Fitting a nanobody to a helical surface of an archaeal PadR regulator

The chemical problem at this site is that oily and charged side chains sit close together. The target, a PadR family transcriptional regulator from a Candidatus Bathyarchaeota archaeon, presents helices on which leucine, valine and isoleucine lie among arginine, lysine and acidic residues. A binder has to cover the nonpolar patches without burying charges that have no partner.

Target sequence: MSENTHSELRRRFVRSFLDLIVLRMLLDEPLWGYRIMSRMMEAYGIKVGPPVIYPLLESLESEGLLECNEIYEGKRKRKVYNTTPLGVEKIKQFADVLGEFSGSV

Starting nanobody sequence: QVKLEESGGGLVQAGRSLRLSCAASEHTDSFQAMGWFRQAPGKERESVAVISIKTGGTSYADSVKGRFTISRDNAKKTLYLQMNSLKPEDTAVYYCAALGRDGFLDFSWGQGTQVTVSS

Predicted starting complex, target first:
Amino acid sequence: MSENTHSELRRRFVRSFLDLIVLRMLLDEPLWGYRIMSRMMEAYGIKVGPPVIYPLLESLESEGLLECNEIYEGKRKRKVYNTTPLGVEKIKQFADVLGEFSGSV
Amino acid sequence: QVKLEESGGGLVQAGRSLRLSCAASEHTDSFQAMGWFRQAPGKERESVAVISIKTGGTSYADSVKGRFTISRDNAKKTLYLQMNSLKPEDTAVYYCAALGRDGFLDFSWGQGTQVTVSS
């Protein structure tokens, strides 16, 4: 049906721009890897596992687009990520590119 | 349409402080995030500070960390940038920006305010 086609296209869009989606998500609030994966399923119906998410987070952090802080939940140490000002600059660049294709006039 | 207007720029001696203000046409709680960008002559624009509206969490570029503080006052519809220990390399046009909650990537920008730091 048209709902299945729309959902498939939306999922394809999200997967193609996963770094952008994650940067925007982590601008909203700091999250750790498991919570990011859970939020991807909740928001987009996209299952993104550890082999995709953790290398992405490490890449974005190494580029300075995310920053990482360690917090403790009981005895367990968690790496929590948030989007930096440089990450916001990258989101802006993506928005500019999307505007070129959307024909928003 | 969201309107943003910066003020508080000017000429200031190195080591001194300056506070920039950004008046928004809407309450700041209506945005997802707000931030400050700057552009020096002949250089690319860079983002220097961001504040998450949901959490109030802040993040800064390394070049300004410890010297600049971003804050907001929702009731006054205003975003601030407190700039302490100013350096000549902070000389730039400073722009206020807001990311809206509607649409995928909805940015609004101000016209900018000039900050010039003399040695």

All structures and binding outcomes here were computed from models of the complex, and none was measured. Numbering is sequential along each chain, with no antibody scheme applied. Each variant was made from the best design so far and compared with it.

The first variant was L105Q/F107E, in CDR3. Its predicted affinity was far lower than that of the starting design. The binder's Leu105 had rested against the target's Ala95 and Leu98, and Phe107 against Val88, Ile91 and Lys92. No reliable pose emerged for the variant. Putting an amide and a carboxylate on this largely nonpolar stretch probably cost hydrophobic burial, though the two edits could not be judged separately.

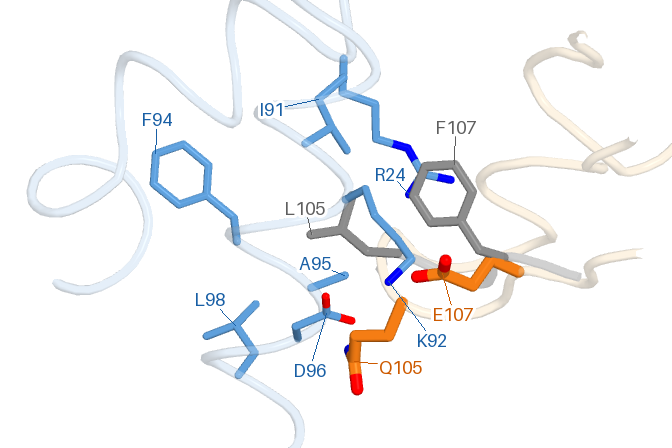
L105Q/F107E near the target's Ile91, Lys92, Ala95 and Leu98, with old side chains in gray, new ones in orange and target residues in blue. Only one of the repeated predictions is pictured each time, with dashes for its possible hydrogen bonds; some don't hold up in repeat predictions, and the text doesn't count them.

Next came Q32E, in CDR1. The computed affinity it conferred trailed far behind that of the starting design. The binder's Gln32 had hydrogen bonded to both Arg24 and Asp28 of the target, whereas the glutamate version could not be placed with confidence. Glutamate might suit the arginine, but it cannot donate a hydrogen bond and would plausibly be repelled by the aspartate.

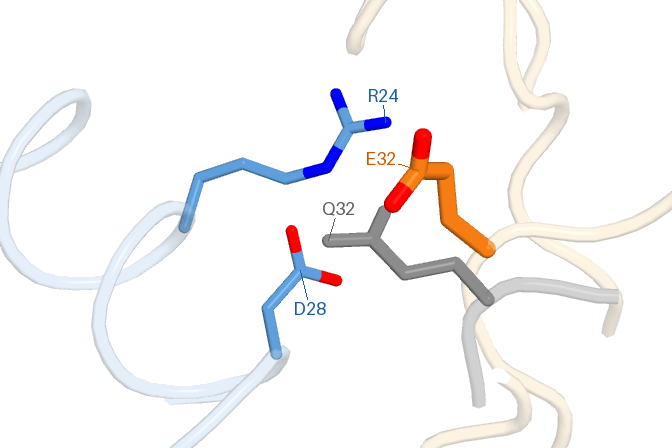
Q32E beside the target's Arg24 and Asp28.

With F104G, modelled binding came out much weaker than for the starting design. The ring of the binder's Phe104 had nestled among the target's Phe13, Leu20, Ile21 and Leu98. Glycine left the complex without a dependable pose, presumably because it vacated that hydrophobic patch and made CDR3 floppier.

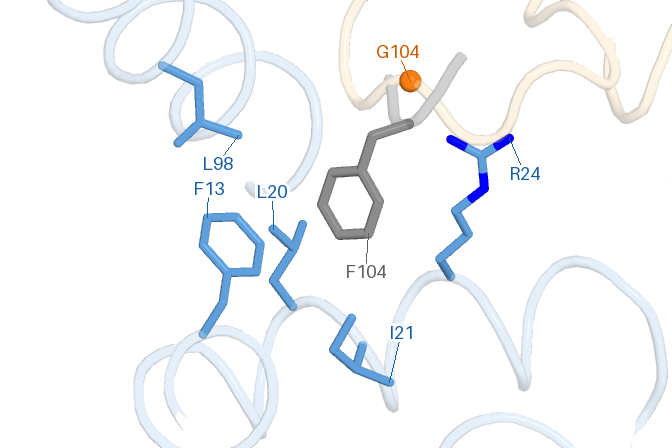
F104G among the target's Phe13, Leu20, Ile21 and Leu98.

When K54S was introduced into CDR2, the nanobody became a much looser partner in the prediction. Its Lys54 had lain against the target's Asp28 and formed a salt bridge with Glu29, despite the like charge of Arg39 nearby. The serine variant gave no trustworthy complex. Serine has neither the reach nor the charge of lysine, and either could have mattered.

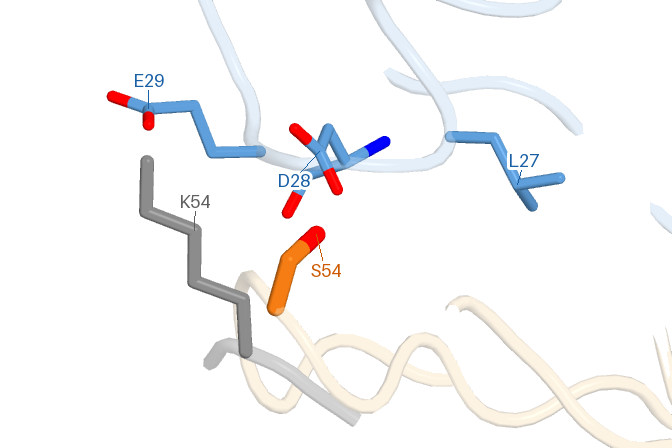
K54S near the target's Leu27, Asp28 and Glu29.

The predicted effect of Q32L was that binding got stronger. Leucine gave up the glutamine's hydrogen bonds and instead packed against the target's Arg24, Leu27 and Asp28. Even charged residues have carbon stems, and together with Leu27 these apparently made a good seat for a nonpolar side chain. The pose also shifted, with the binder's Ala33 moving from the target's Leu27 to Val88 and its Ser59 hydrogen bonding to Glu89, so the gain may not have been purely local. Q32L was carried forward.

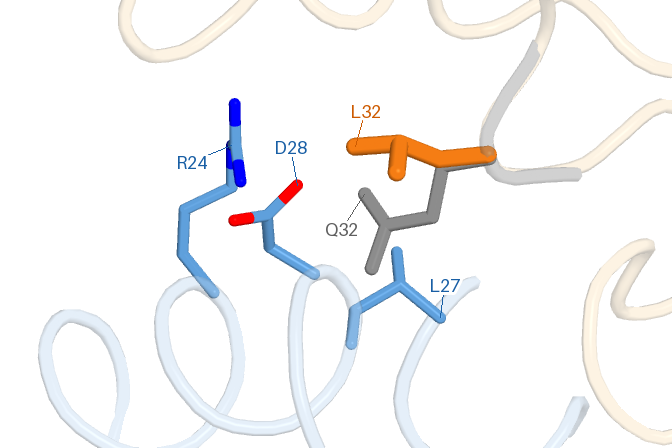
Q32L beside the target's Arg24, Leu27 and Asp28.

The next variant, G103P, had a far lower computed affinity than the best design so far. The binder's Gly103 had made a backbone hydrogen bond to the target's Arg24, while proline leaned on Ile21 and Arg24. The pose moved, and backbone bonds to Arg24 were lost at binder position 101 but gained at 100 and 102. The binder's Phe104 also came off the target's Ile21. These trades did not obviously explain so large a drop, and the loop may have accommodated proline poorly in this particular background.

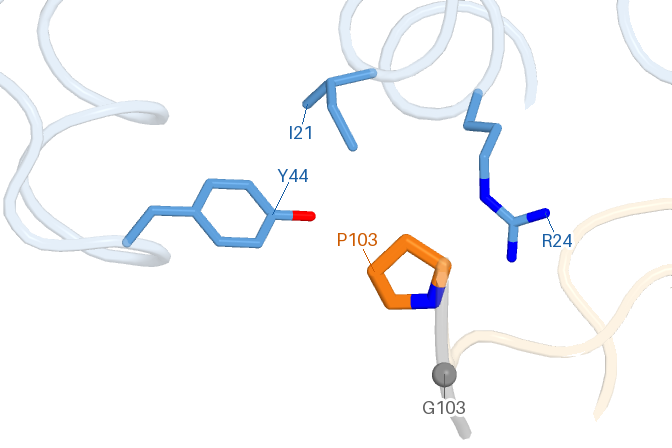
G103P near the target's Ile21, Arg24 and Tyr44.

The affinity predicted for L32Q/G103F fell short of that of the best design so far. The restored Gln32 hydrogen bonded to the target's Arg24 but lacked leucine's contact with Leu27. The binder's Phe103 reached the target's Phe13 at the expense of the backbone bond to Arg24, and the pose shifted. Undoing Q32L could have accounted for the decline, so the phenylalanine's own contribution remained unknown.

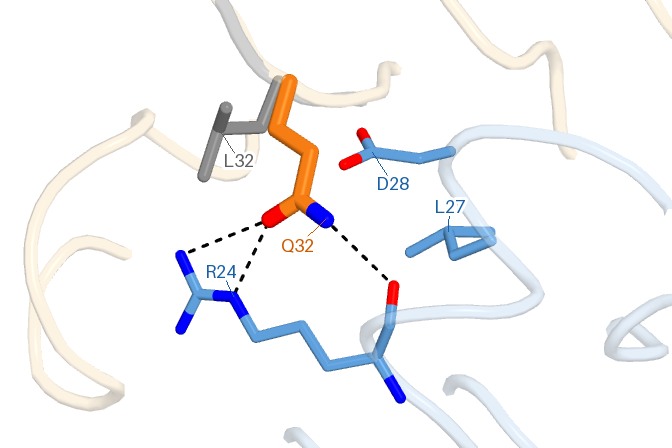
L32Q beside the target's Arg24, Leu27 and Asp28.

With K54Y, binding was computed to be much weaker than for the best design so far. In the Q32L model, the binder's Lys54 only grazed the target's Asp28 and Pro30, and the tyrosine variant found no convincing pose. Such light contacts did not explain the loss. Taken with K54S, however, it suggested that a flexible, positive side chain suited this acidic edge better than a neutral one, small or large.

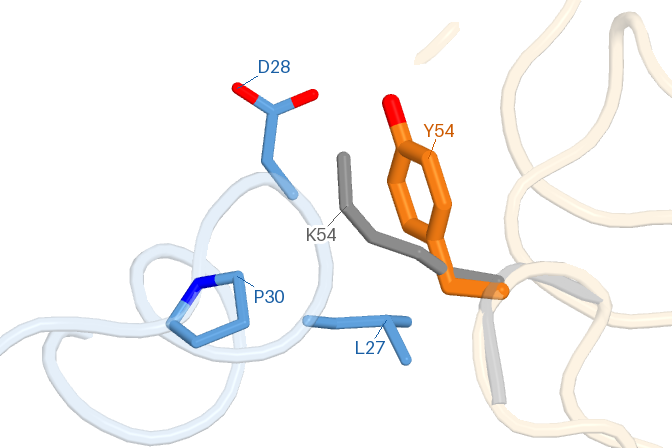
K54Y near the target's Leu27, Asp28 and Pro30.

Putting G57D into CDR2 made the nanobody a far looser predicted partner. Its Gly57 had merely brushed the target's Pro85, and the aspartate version could not be positioned reliably. The contacts offered little explanation. The turn may have needed glycine's backbone freedom, or the new charge may have sat badly near the target's Glu67.

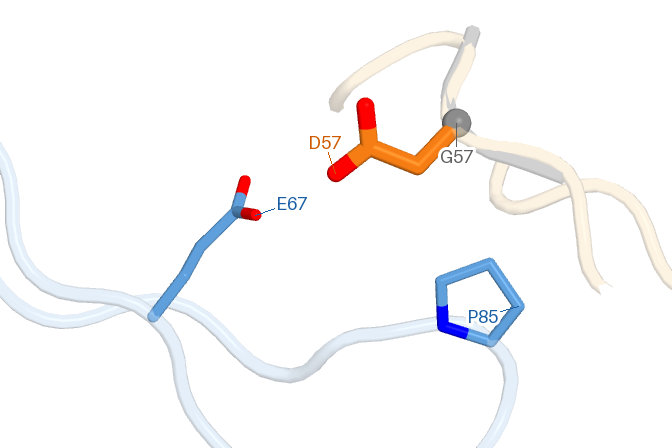
G57D near the target's Glu67 and Pro85.

The modelled effect of L99I, in CDR3, was stronger binding. The binder's Leu99 had made only glancing contact with the target's Leu27, and isoleucine lightly touched both Leu27 and Val88. The pose readjusted so that the binder's Ala33, Phe37 and Ser47 regained their original packing on the target's Leu27, Val88 and Pro85, respectively, while a few other contacts lapsed. Isoleucine branches closer to the backbone, which perhaps helped seat the whole surface. L99I joined Q32L in the best design so far.

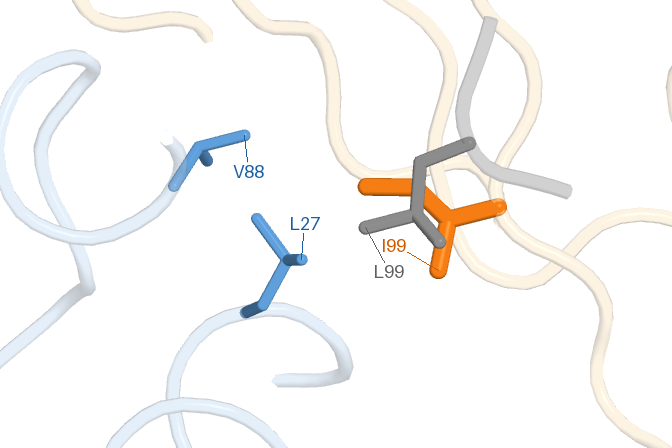
L99I near the target's Leu27 and Val88.

For L32Q/K54G, predicted affinity was far below that of the best design so far. The binder's Leu32 had been packing on the target's Leu27 and Asp28, and Lys54 had recovered its salt bridge to Glu29. No credible complex was obtained once both were replaced. Earlier variants had favored both leucine and lysine, so either loss could have contributed.

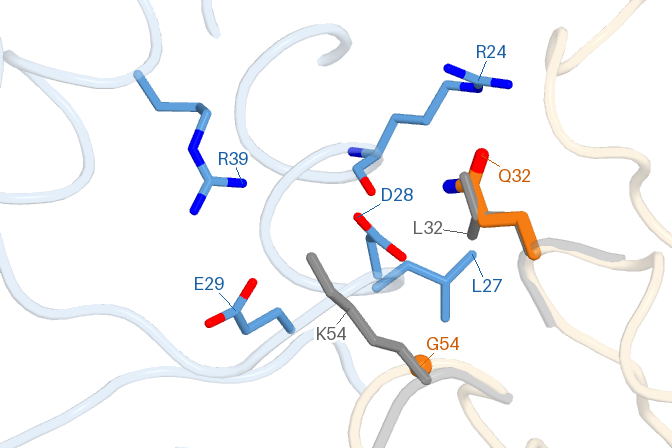
L32Q/K54G near the target's Arg24, Leu27, Asp28, Glu29 and Arg39.

The computed affinity of L32Q/G100P also lagged far behind that of the best design so far. This pair removed the same leucine packing and put proline at the binder's Gly100, whose backbone had hydrogen bonded to the target's Arg24. The resulting pose was too uncertain to interpret, and with position 32 reverted as well, the loss could not be assigned to proline.

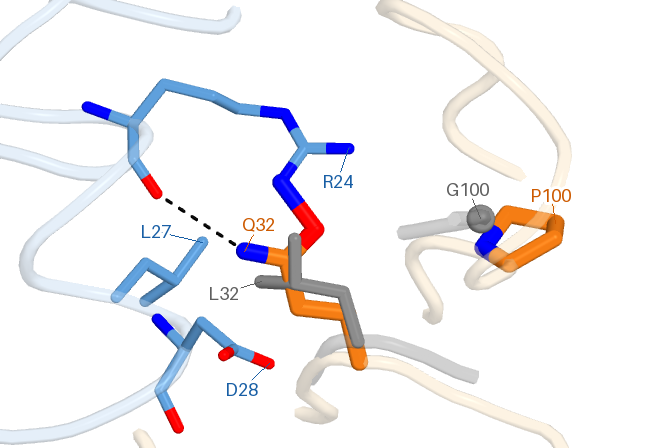
L32Q/G100P near the target's Arg24, Leu27 and Asp28.

With G103E, predicted binding came out about equal to that of the best design so far. The backbone bond from the binder's Gly103 to the target's Arg24 gave way to a marginal contact, with no salt bridge, and the binder's Phe104 lost its packing on the target's Phe94. That particular hydrogen bond therefore seemed dispensable. The edit was not kept.

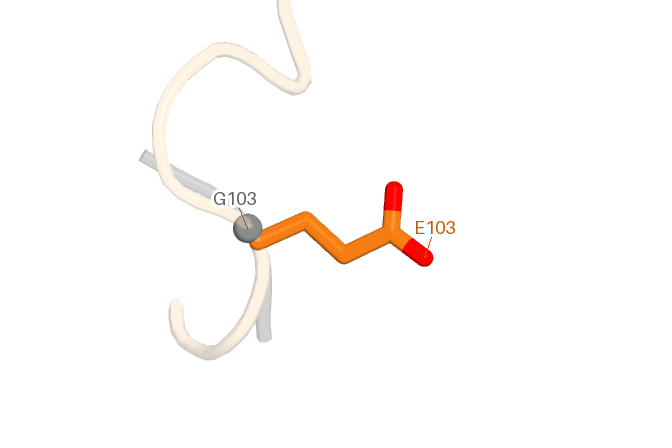
G103E, with no target residue close enough to be drawn.

Engineering in V50A/G103D gave the target a much looser partner, according to the models. The binder's Val50 had covered the target's Pro85 and Val88, and Gly103 had bonded to Arg24 through its backbone. The variant had no well-defined pose. Since an acid had just been tolerated at 103, the shrunken side chain at 50 was a reasonable suspect, but aspartate is not glutamate and neither edit was tested alone.

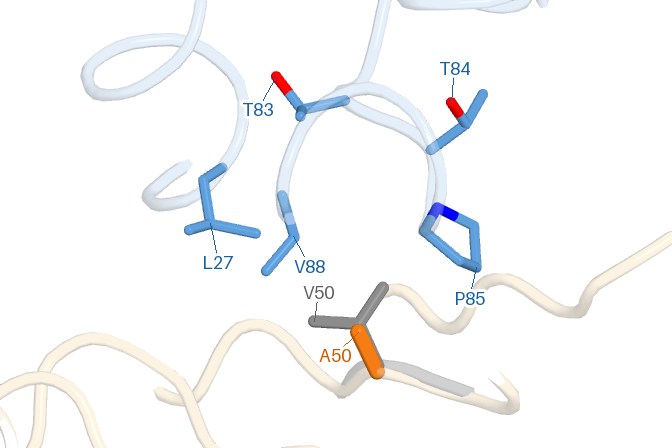
V50A near the target's Leu27, Pro85 and Val88.

The expected effect of G100P/G103P was that binding got much stronger. The binder's Pro100 retained the backbone hydrogen bond to the target's Arg24, and Pro103 replaced its own with packing against that arginine. Elsewhere, the binder's Val50 and Ile99 packed on the target's Leu27 and its Lys65 formed a salt bridge with Glu67, although Phe104 drew away from the target's Ile21 and Arg24. Two prolines may have held CDR3 in a shape suited to the site. Each had appeared before in a variant predicted to be much worse, but without the other and without Leu32 and Ile99 together, so the benefit apparently depended on context. Both were carried forward.

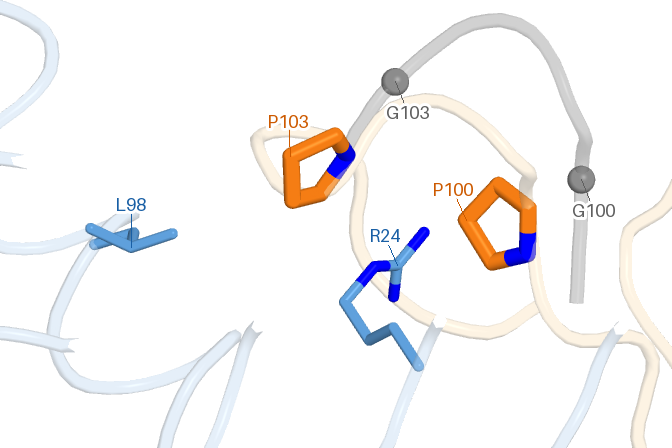
G100P/G103P near the target's Arg24 and Leu98.

The R101H/P103L variant had about the same predicted affinity as the best design so far. The binder's His101 kept the backbone bond to the target's Arg24 but lost arginine's salt bridge to Asp28, which paired with the binder's Lys54 instead. Leu103 extended the packing from the target's Arg24 to Phe13 and Phe94. Gains and losses may have cancelled, and proline at 103 was evidently not the only workable choice. Neither edit was kept.

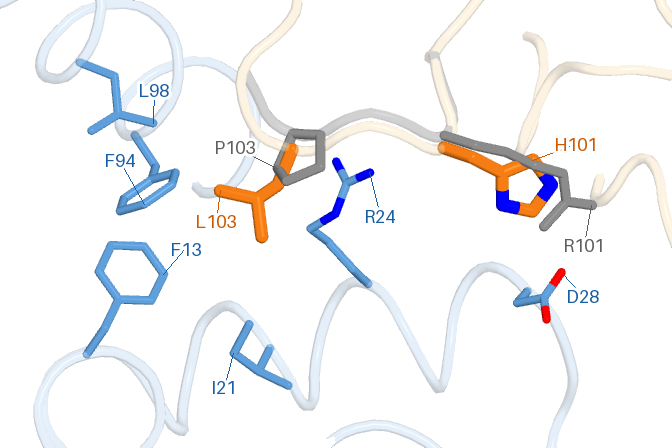
R101H/P103L near the target's Phe13, Arg24, Asp28 and Phe94.

The best design overall was Q32L/L99I/G100P/G103P. It had a confidently modelled interface and was predicted to bind far better than the starting nanobody.

Final sequence: QVKLEESGGGLVQAGRSLRLSCAASEHTDSFLAMGWFRQAPGKERESVAVISIKTGGTSYADSVKGRFTISRDNAKKTLYLQMNSLKPEDTAVYYCAAIPRDPFLDFSWGQGTQVTVSS

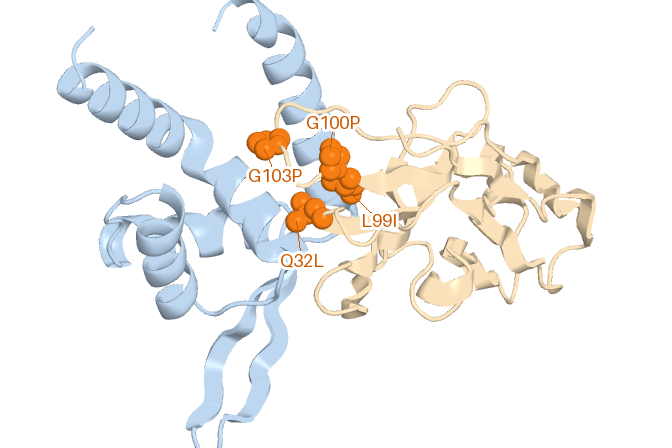
The whole final complex, with the target in pale blue, the binder in pale orange and side chains that differ from the start as orange spheres.

For this target, the predictions favored nonpolar coverage of Leu27, Pro85, Val88, Ile91 and Leu98. On the binder, that meant leucine at 32, isoleucine at 99 and phenylalanine at 104, with Val50 and Phe107 supported less directly by their contacts and by paired edits. The target's Arg24 was best met by CDR3 backbone hydrogen bonds and nonpolar packing, in a loop carrying prolines at 100 and 103, although 103 accepted other residues in some settings. Positive binder side chains suited the acidic rim, above all Lys54 near the target's Glu29, with Arg101 at Asp28 and Lys65 at Glu67 also present in the final model. The predictions argued against acids at binder positions 32 and 57, replacing Lys54, stripping the side chain from 104, making 105 and 107 polar together, and assuming that a proline would behave the same way in every background.